The binder covered a patch of the target, a DUF4268 domain-containing protein from Porphyromonas, made up of one helix face, a neighbouring loop rich in lysine and histidine, and nearby strands.

Target sequence: MYTKAELAALKTEFWNAFARYASVQPSLRGRKKLWILHHTKVKGVALKFIVERRHVAVVIELSHNAHHERAEMLERIVPYMDTLQRDIDLPLETRTETTTEVGKCVTQIGIYKEGAFDYHVPQQWGDYFSFMAKYMYLLERNFLEIKPYISFEV

Starting binder, a 64-residue minibinder: MTTEEKKDILDELVDIAEDRMDEKNASEDKQAEVMGTHMEANNEDEVSDELFDRAYALFLEAAQ

Predicted complex (target, then binder):
């Protein structure tokens, strides 16, 4: 049984362990900044990990305040879904009107995995890490390929 | 201070900490702590005061 302080410490340990794991992966070795995450330079668009107790995901998250802004950005992305899917061996899913942990309404495009694994059990972190590192590498690479075409003003 | 301003300041603190830790050949555990803090912060919708304070502490430690 974990207190709130113990859960916070566990979360910190999870991310530290993930950083160690990712930094020795062949595709990521030598990077000082493993992934760009919220630094996409496209307003309201971030790359994000979702880490929950039976769920792990790697997503492009659209967090614009207004529904129509999220819908417009999604429309810009839709023509490039095949590019985003390249080399990813699980289907990309689009989830609109999804609520984040802090109650913000967002749209997510990404790879989701559910299972018996639980990040509250450190022995199971390897299942999270391998999924997270593999799919964030691919999704980020593919996102950077489409970025010039979705950030243009028409 | 806005969430965006907090993230920008945190990024600067961690960038400096990473560079200084690398320069003084900090342990792999310490470097992972810096990288992990940066990644956790860049993955959060909001940066908690605790997470921000942790980044600042790493910056100060790296400056030794």
């Amino acid at each position: 049984m974990y207190t709130k302080a113990e859960l916070a410490a566990l979360k910190t340990e999870f991310w530290n362990a993930f950083a160690r794991y990712a930094s020795v992966q062949p595709s990521l070795r030598g990077r000082k900044k493993l992934w760009i995450l919220h630094h996409t330079k496209v307003k309201g668009v971030a790359l994000k990990f979702i880490v929950e107790r039976r769920h792990v995901a790697v997503v492009i998250e659209l967090s614009h305040n207004a529904h129509h802004e999220r819908a417009e950005m999604l429309e810009r992305i839709v023509p490039y879904m095949d590019t985003l899917q390249r080399d990813i061996d699980l289907p990309l899913e689009t989830r609109t009107e999804t609520t984040t942990e802090v109650g913000k309404c967002v749209t997510q495009i990404g790879i989701y995995k559910e299972g018996a694994f639980d990040y509250h059990v450190p022995q199971q972190w390897g299942d999270y890490f391998s999924f997270m590192a593999k799919y964030m590498y691919l999704l980020e690479r593919n996102f950077l390929e489409i970025k010039p075409y979705i950030s243009f003003e028409v | 201070m806005t969430t965006e301003e907090k993230k920008d300041i945190l990024d600067e603190l961690v960038d400096i900490a990473e560079d200084r830790m690398d320069e003084k050949n900090a342990s792999e555990d310490k470097q992972a702590e810096v990288m992990g803090t940066h990644m956790e912060a860049n993955n959060e919708d909001e940066v908690s005061d605790e997470l921000f304070d942790r980044a600042y502490a790493l910056f100060l430690e790296a400056a030794q």

Target W15, F18 and A19 offered a nonpolar surface, bordered by the positive charges of K11, R20, K32, K33 and K48. Each step placed mutations in the best binder so far, the working design, and was compared with it. All structures and binding effects came from computer models, not measurements.

## Step 1: D11E and N43D

The binder received D11E and N43D, and the predicted outcome was a decline. Binder N43 had rested against target W15 and F49, hydrogen bonding to the F49 backbone. Aspartate, which lacks the amide's donor group, kept W15 but bonded to the target's V51 backbone instead. Binder E11 leaned on target H38.

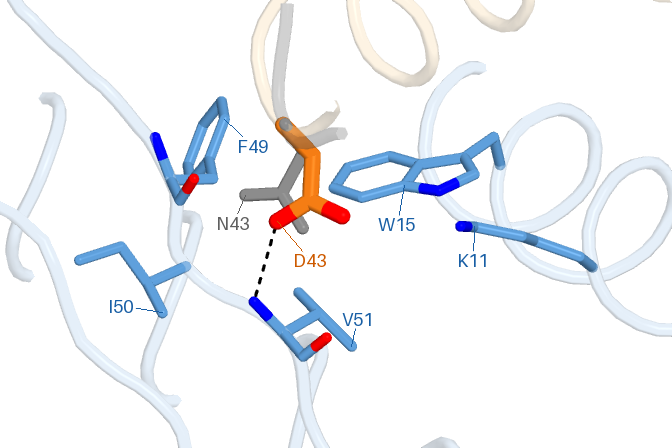
N43D near target W15, F49 and V51, with the old binder overlaid on the new pose; close-ups show old side chains gray, new ones orange and target residues blue. The close-ups each come from a single predicted structure, whose polar contacts are dashed; the text follows the consensus of the predictions, so the two can differ.

## Step 2: D29E and M39K

The modelled interaction with the D29E, M39K variant suffered badly, and no reliable pose emerged. Binder D29 had paired with target R20, while M39 lay against target W15, F18, A19 and W35. A charge on that nonpolar patch may have been costly, though the mutations were not separated.

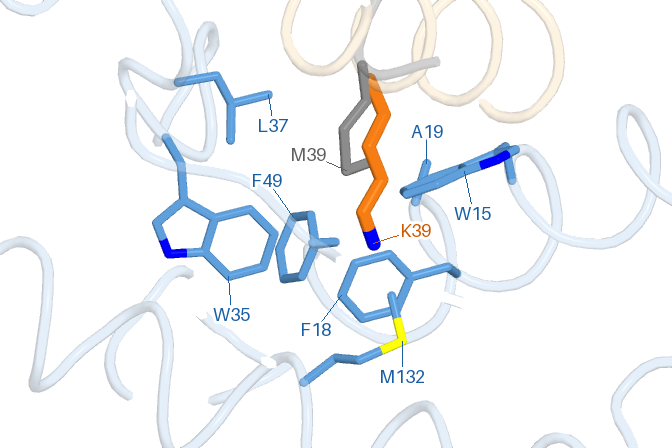
M39K laid onto the earlier pose, near target W15, F18, A19 and W35.

## Step 3: G36M and N42S

With G36M and N42S, predicted affinity was far lower, and the binder's placement was uncertain. Binder G36 had skimmed target W15, N16 and A19, where methionine perhaps could not fit. Serine may also have been too short to keep asparagine's hydrogen bonds to target H38 and H39.

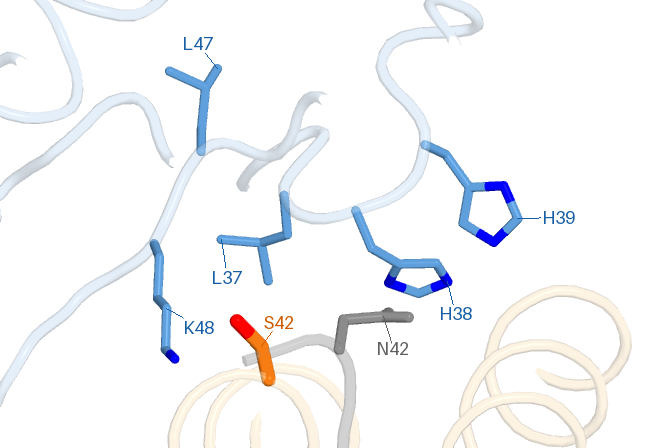
N42S near target L37, H38 and H39.

## Step 4: V14A and N42Y

V14A and N42Y were introduced, and predicted binding improved. Binder position 14 had no consistent target contact before or after. Tyrosine kept asparagine's packing against target L37 and H38 and hydrogen bonded along the backbone from I36 to H39, a plausible but unisolated source of the gain. This became the working design.

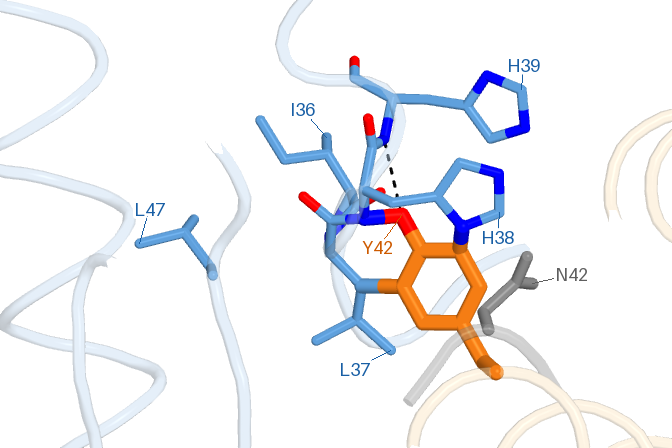
N42Y beside target I36, L37, H38 and H39.

## Step 5: E40R and N43S

The E40R, N43S variant's computed interaction weakened. Like the glutamate before it, binder R40 touched target T12 and W15, but it brought positive charge beside target K11. Serine kept W15 while giving up both packing and hydrogen bonding with target F49. Either could have hurt.

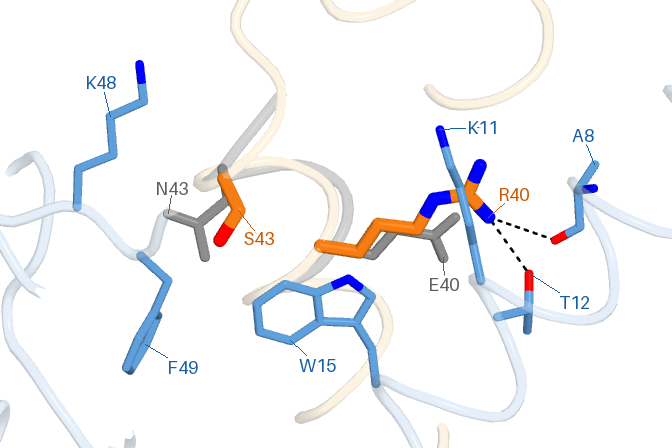
E40R and N43S near target K11, T12, W15 and F49.

## Step 6: M39K and E40I

Once M39K and E40I were in, expected affinity fell. Binder K39 held target W15 and W35 but lost methionine's contacts with F18, A19 and L34, suggesting a poor match to that nonpolar surface. Isoleucine lay against target K11, T12 and W15, without glutamate's hydrogen bond to T12.

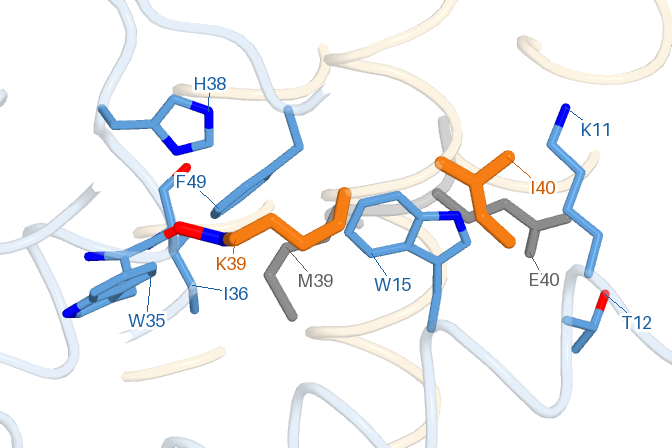
M39K and E40I near target K11, T12, W15 and W35.

## Step 7: E40F and Y42N

E40F was combined with Y42N, and the prediction was an improvement. Phenylalanine gave up the hydrogen bond to target T12 and settled against K11, T12 and W15. The restored asparagine kept only tyrosine's packing on target H38, so the ring's cover of nonpolar surface seemed the likelier benefit. The working design now carried V14A and E40F.

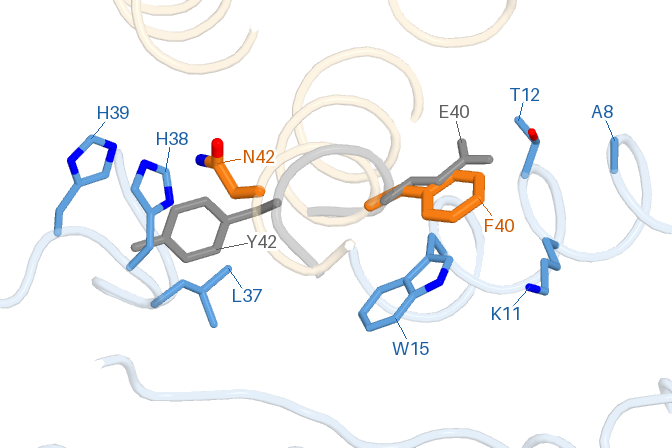
E40F and Y42N near target K11, T12, W15 and H38.

## Step 8: M39L and F40D

The predicted interaction suffered with M39L and F40D. Leucine kept most of methionine's partners but missed target L34. Aspartate formed a salt bridge with target K11 and still touched W15, yet lost T12. The new charge pair apparently did not repay the reduced packing.

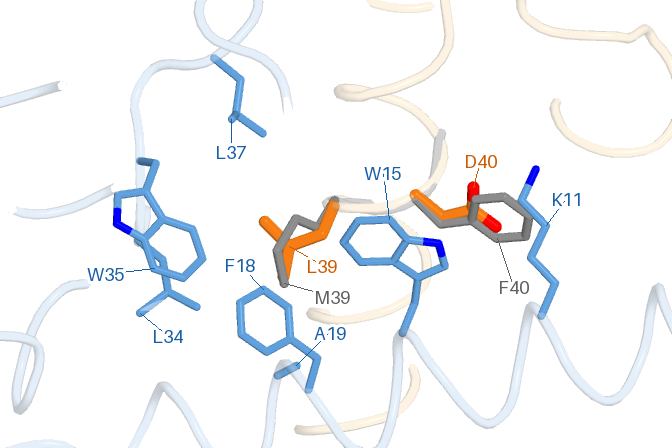
M39L and F40D near target K11, W15, F18 and L34.

## Step 9: M35Y and N43Y

With M35Y and N43Y, modelled affinity was lower. Binder M35 had rested on target L34, which tyrosine only grazed. Binder Y43 touched target W15, K48 and F49 but lacked asparagine's bond to the F49 backbone. Larger rings did not ensure a better fit.

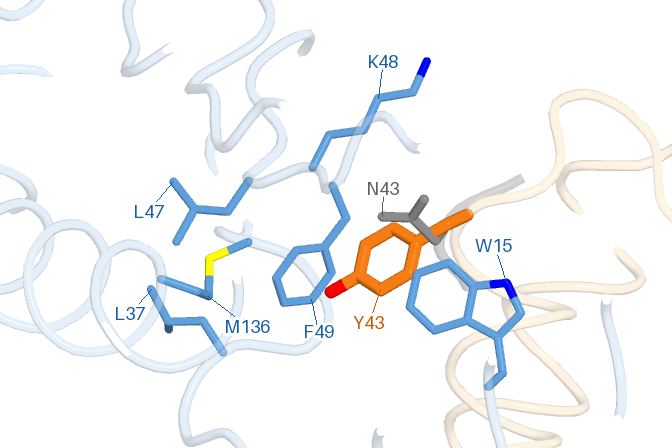
N43Y near target W15, K48 and F49.

## Step 10: E18Q and D45Y

E18Q and D45Y brought essentially no predicted change. Binder position 18 only brushed target K32 and K33 either way. Tyrosine surrendered aspartate's salt bridge with target K48, but replaced a like-charge approach to E61 with a hydrogen bond and packed along T100 to V102. These effects may have cancelled, and the working design stayed.

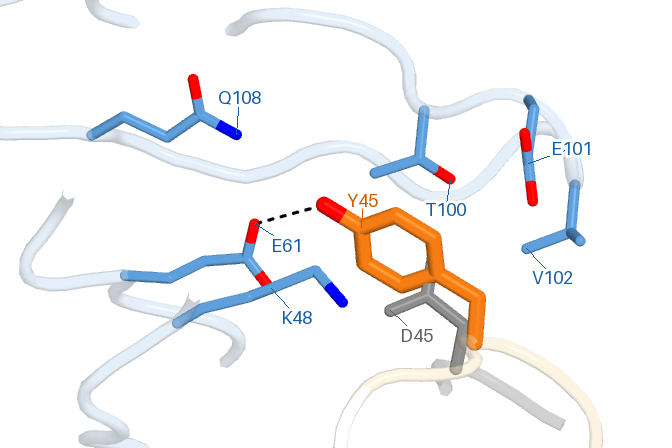
D45Y among target K48, E61, T100, E101 and V102.

## Step 11: M35A and G36M

The computed interaction with the M35A, G36M variant deteriorated sharply, leaving no trustworthy pose. Alanine removed most of the binder side chain that had met target L34. Methionine again replaced the glycine facing target W15, N16 and A19, strengthening the suspicion of crowding.

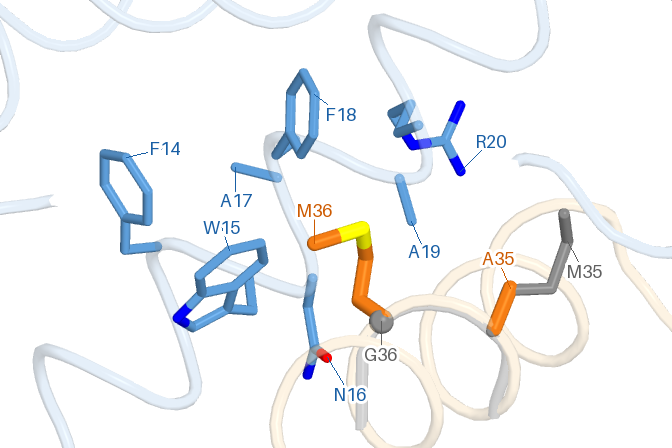
M35A and G36M laid onto the earlier pose, near target W15, N16 and A19.

## Step 12: F40M and N42M

After F40M and N42M, expected affinity was about the same. Binder M40 covered target K11, T12 and W15 as phenylalanine had, suggesting that an aromatic ring was not essential. Binder M42 exchanged asparagine's contact with target H38 for L37 and H39. Neither was retained.

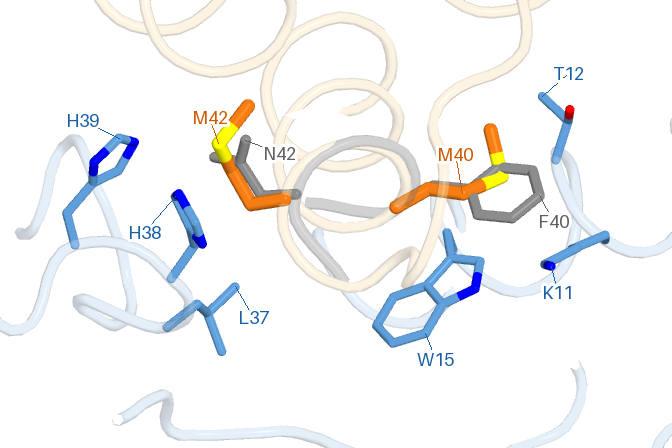
F40M and N42M near target K11, T12, W15, L37 and H39.

## Step 13: N42M and A57S

N42M was paired with A57S, and predicted binding hardly changed. Methionine kept the contact with target H38 and added L37, while binder position 57 remained without a regular partner. Position 42 appeared not to require a polar side chain. The working design stood.

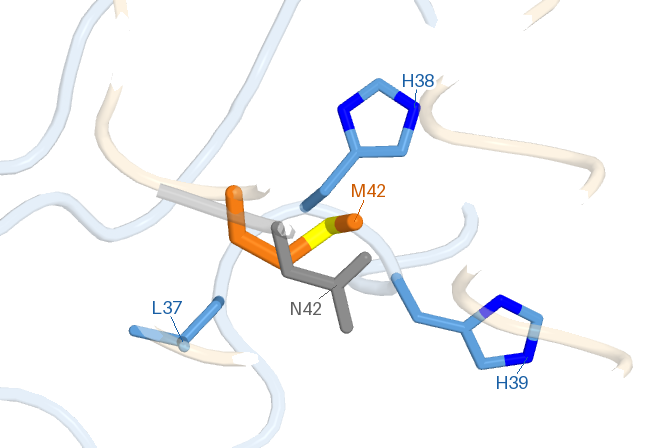
N42M beside target L37, H38 and H39.

## Step 14: D29M and F40Y

The modelled interaction was largely unaffected by D29M and F40Y. Methionine abandoned aspartate's salt bridge with target R20, suggesting that this pairing was dispensable. Tyrosine occupied phenylalanine's place on target K11, T12 and W15. Neither was carried forward.

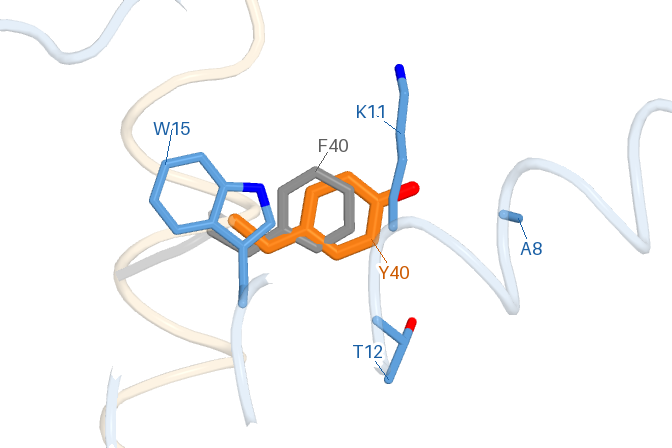
F40Y near target K11, T12 and W15.

## Step 15: T37E and M39Y

With T37E and M39Y, predicted affinity dropped. Binder position 37 lost its backbone hydrogen bond to target N16. Tyrosine kept most of methionine's contacts and bonded to the target's K33 backbone, but missed L34. A rigid ring may have fitted less well than a flexible chain.

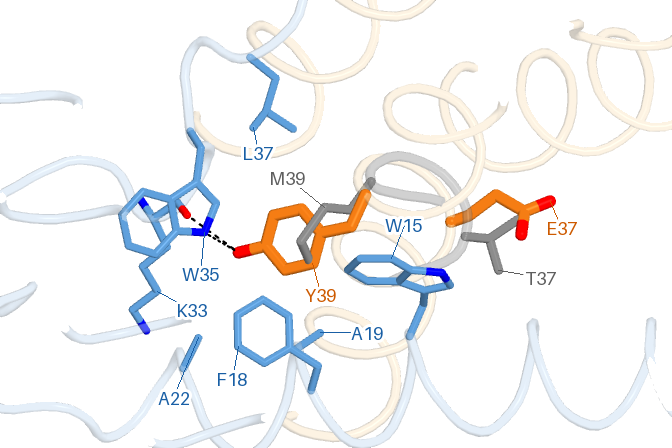
M39Y and T37E near target W15, F18, A19, K33 and W35.

## Step 16: E18Q and G36H

E18Q and G36H were made, and predicted binding declined steeply, with no dependable pose. Binder E18 had scarcely touched the target, and E18Q had been tolerated in step 10. Suspicion therefore fell on histidine crowding target W15, N16 and A19, where glycine had fitted.

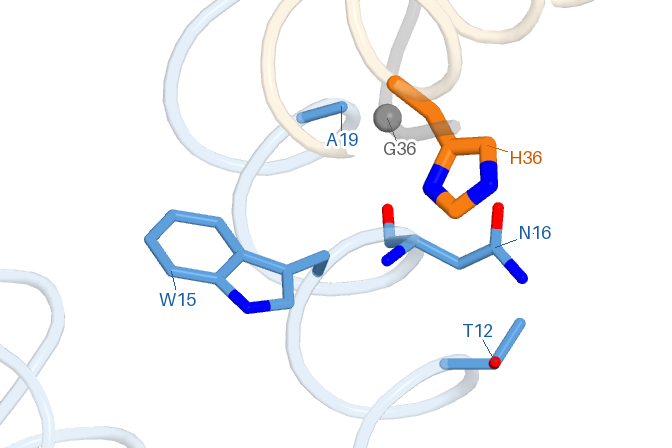
G36H facing target W15, N16 and A19.

## Step 17: D11K and R54Y

The computed interaction benefited from D11K and R54Y. Binder K11 still lay against target H39 but lost aspartate's hydrogen bond to it, and Y54 only grazed target T12, to which arginine had bonded. Binder N42 gained a hydrogen bond to target H39 while losing its packing on H38. These contacts did not clearly explain the gain. Both mutations were kept.

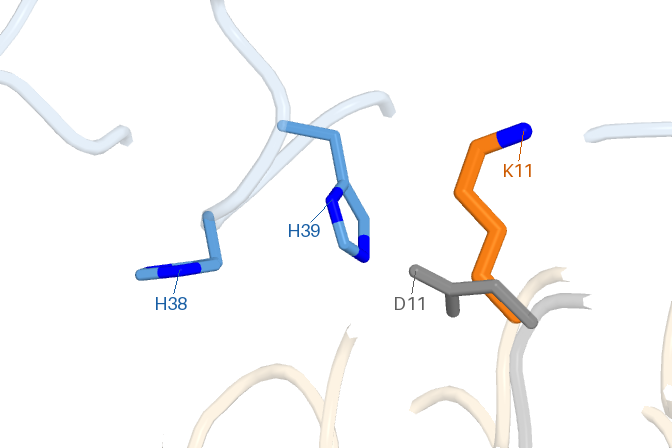
D11K near target H38 and H39.

## The resulting design

The best design carried D11K, V14A, E40F and R54Y. It was predicted to bind far better than the start, with a confidently modelled interface.

Final sequence: MTTEEKKDILKELADIAEDRMDEKNASEDKQAEVMGTHMFANNEDEVSDELFDYAYALFLEAAQ

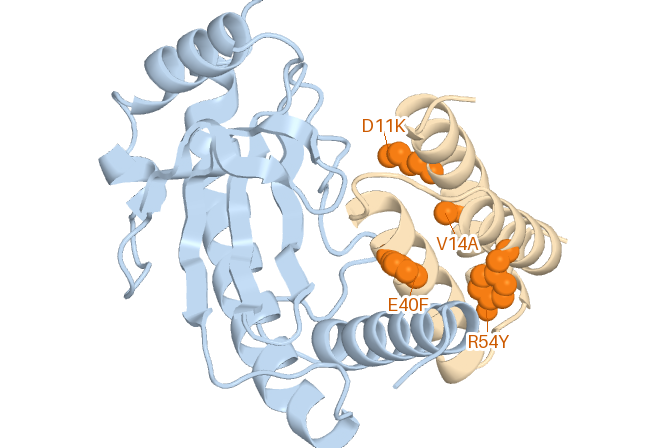
The whole final complex, with the target pale blue, the binder pale orange and side chains that differ from the start as orange spheres.

The predictions favored an interface carried by the binder's second helix, although paired mutations left individual contributions uncertain. They favored methionine at binder position 39, across target W15, F18, A19, L34 and W35, and a large, uncharged side chain at 40, over target K11, T12 and W15, where phenylalanine, methionine and tyrosine fared similarly. The best designs also kept binder M35 against target L34, N43 bonded to the target's F49 backbone, and G36 close to the target helix.

The edges appeared more forgiving. Binder position 42 accepted asparagine, tyrosine or methionine beside the target's histidine loop, and 45 accepted aspartate or tyrosine. Acidic binder residues D15, E18, D22, E28 and D29 complemented target K33, K32 and R20, though not every pairing seemed necessary. Above all, the predictions argued against bulk at binder position 36, and more tentatively against charge at 39 or 40 and against replacing M35, M39 or N43.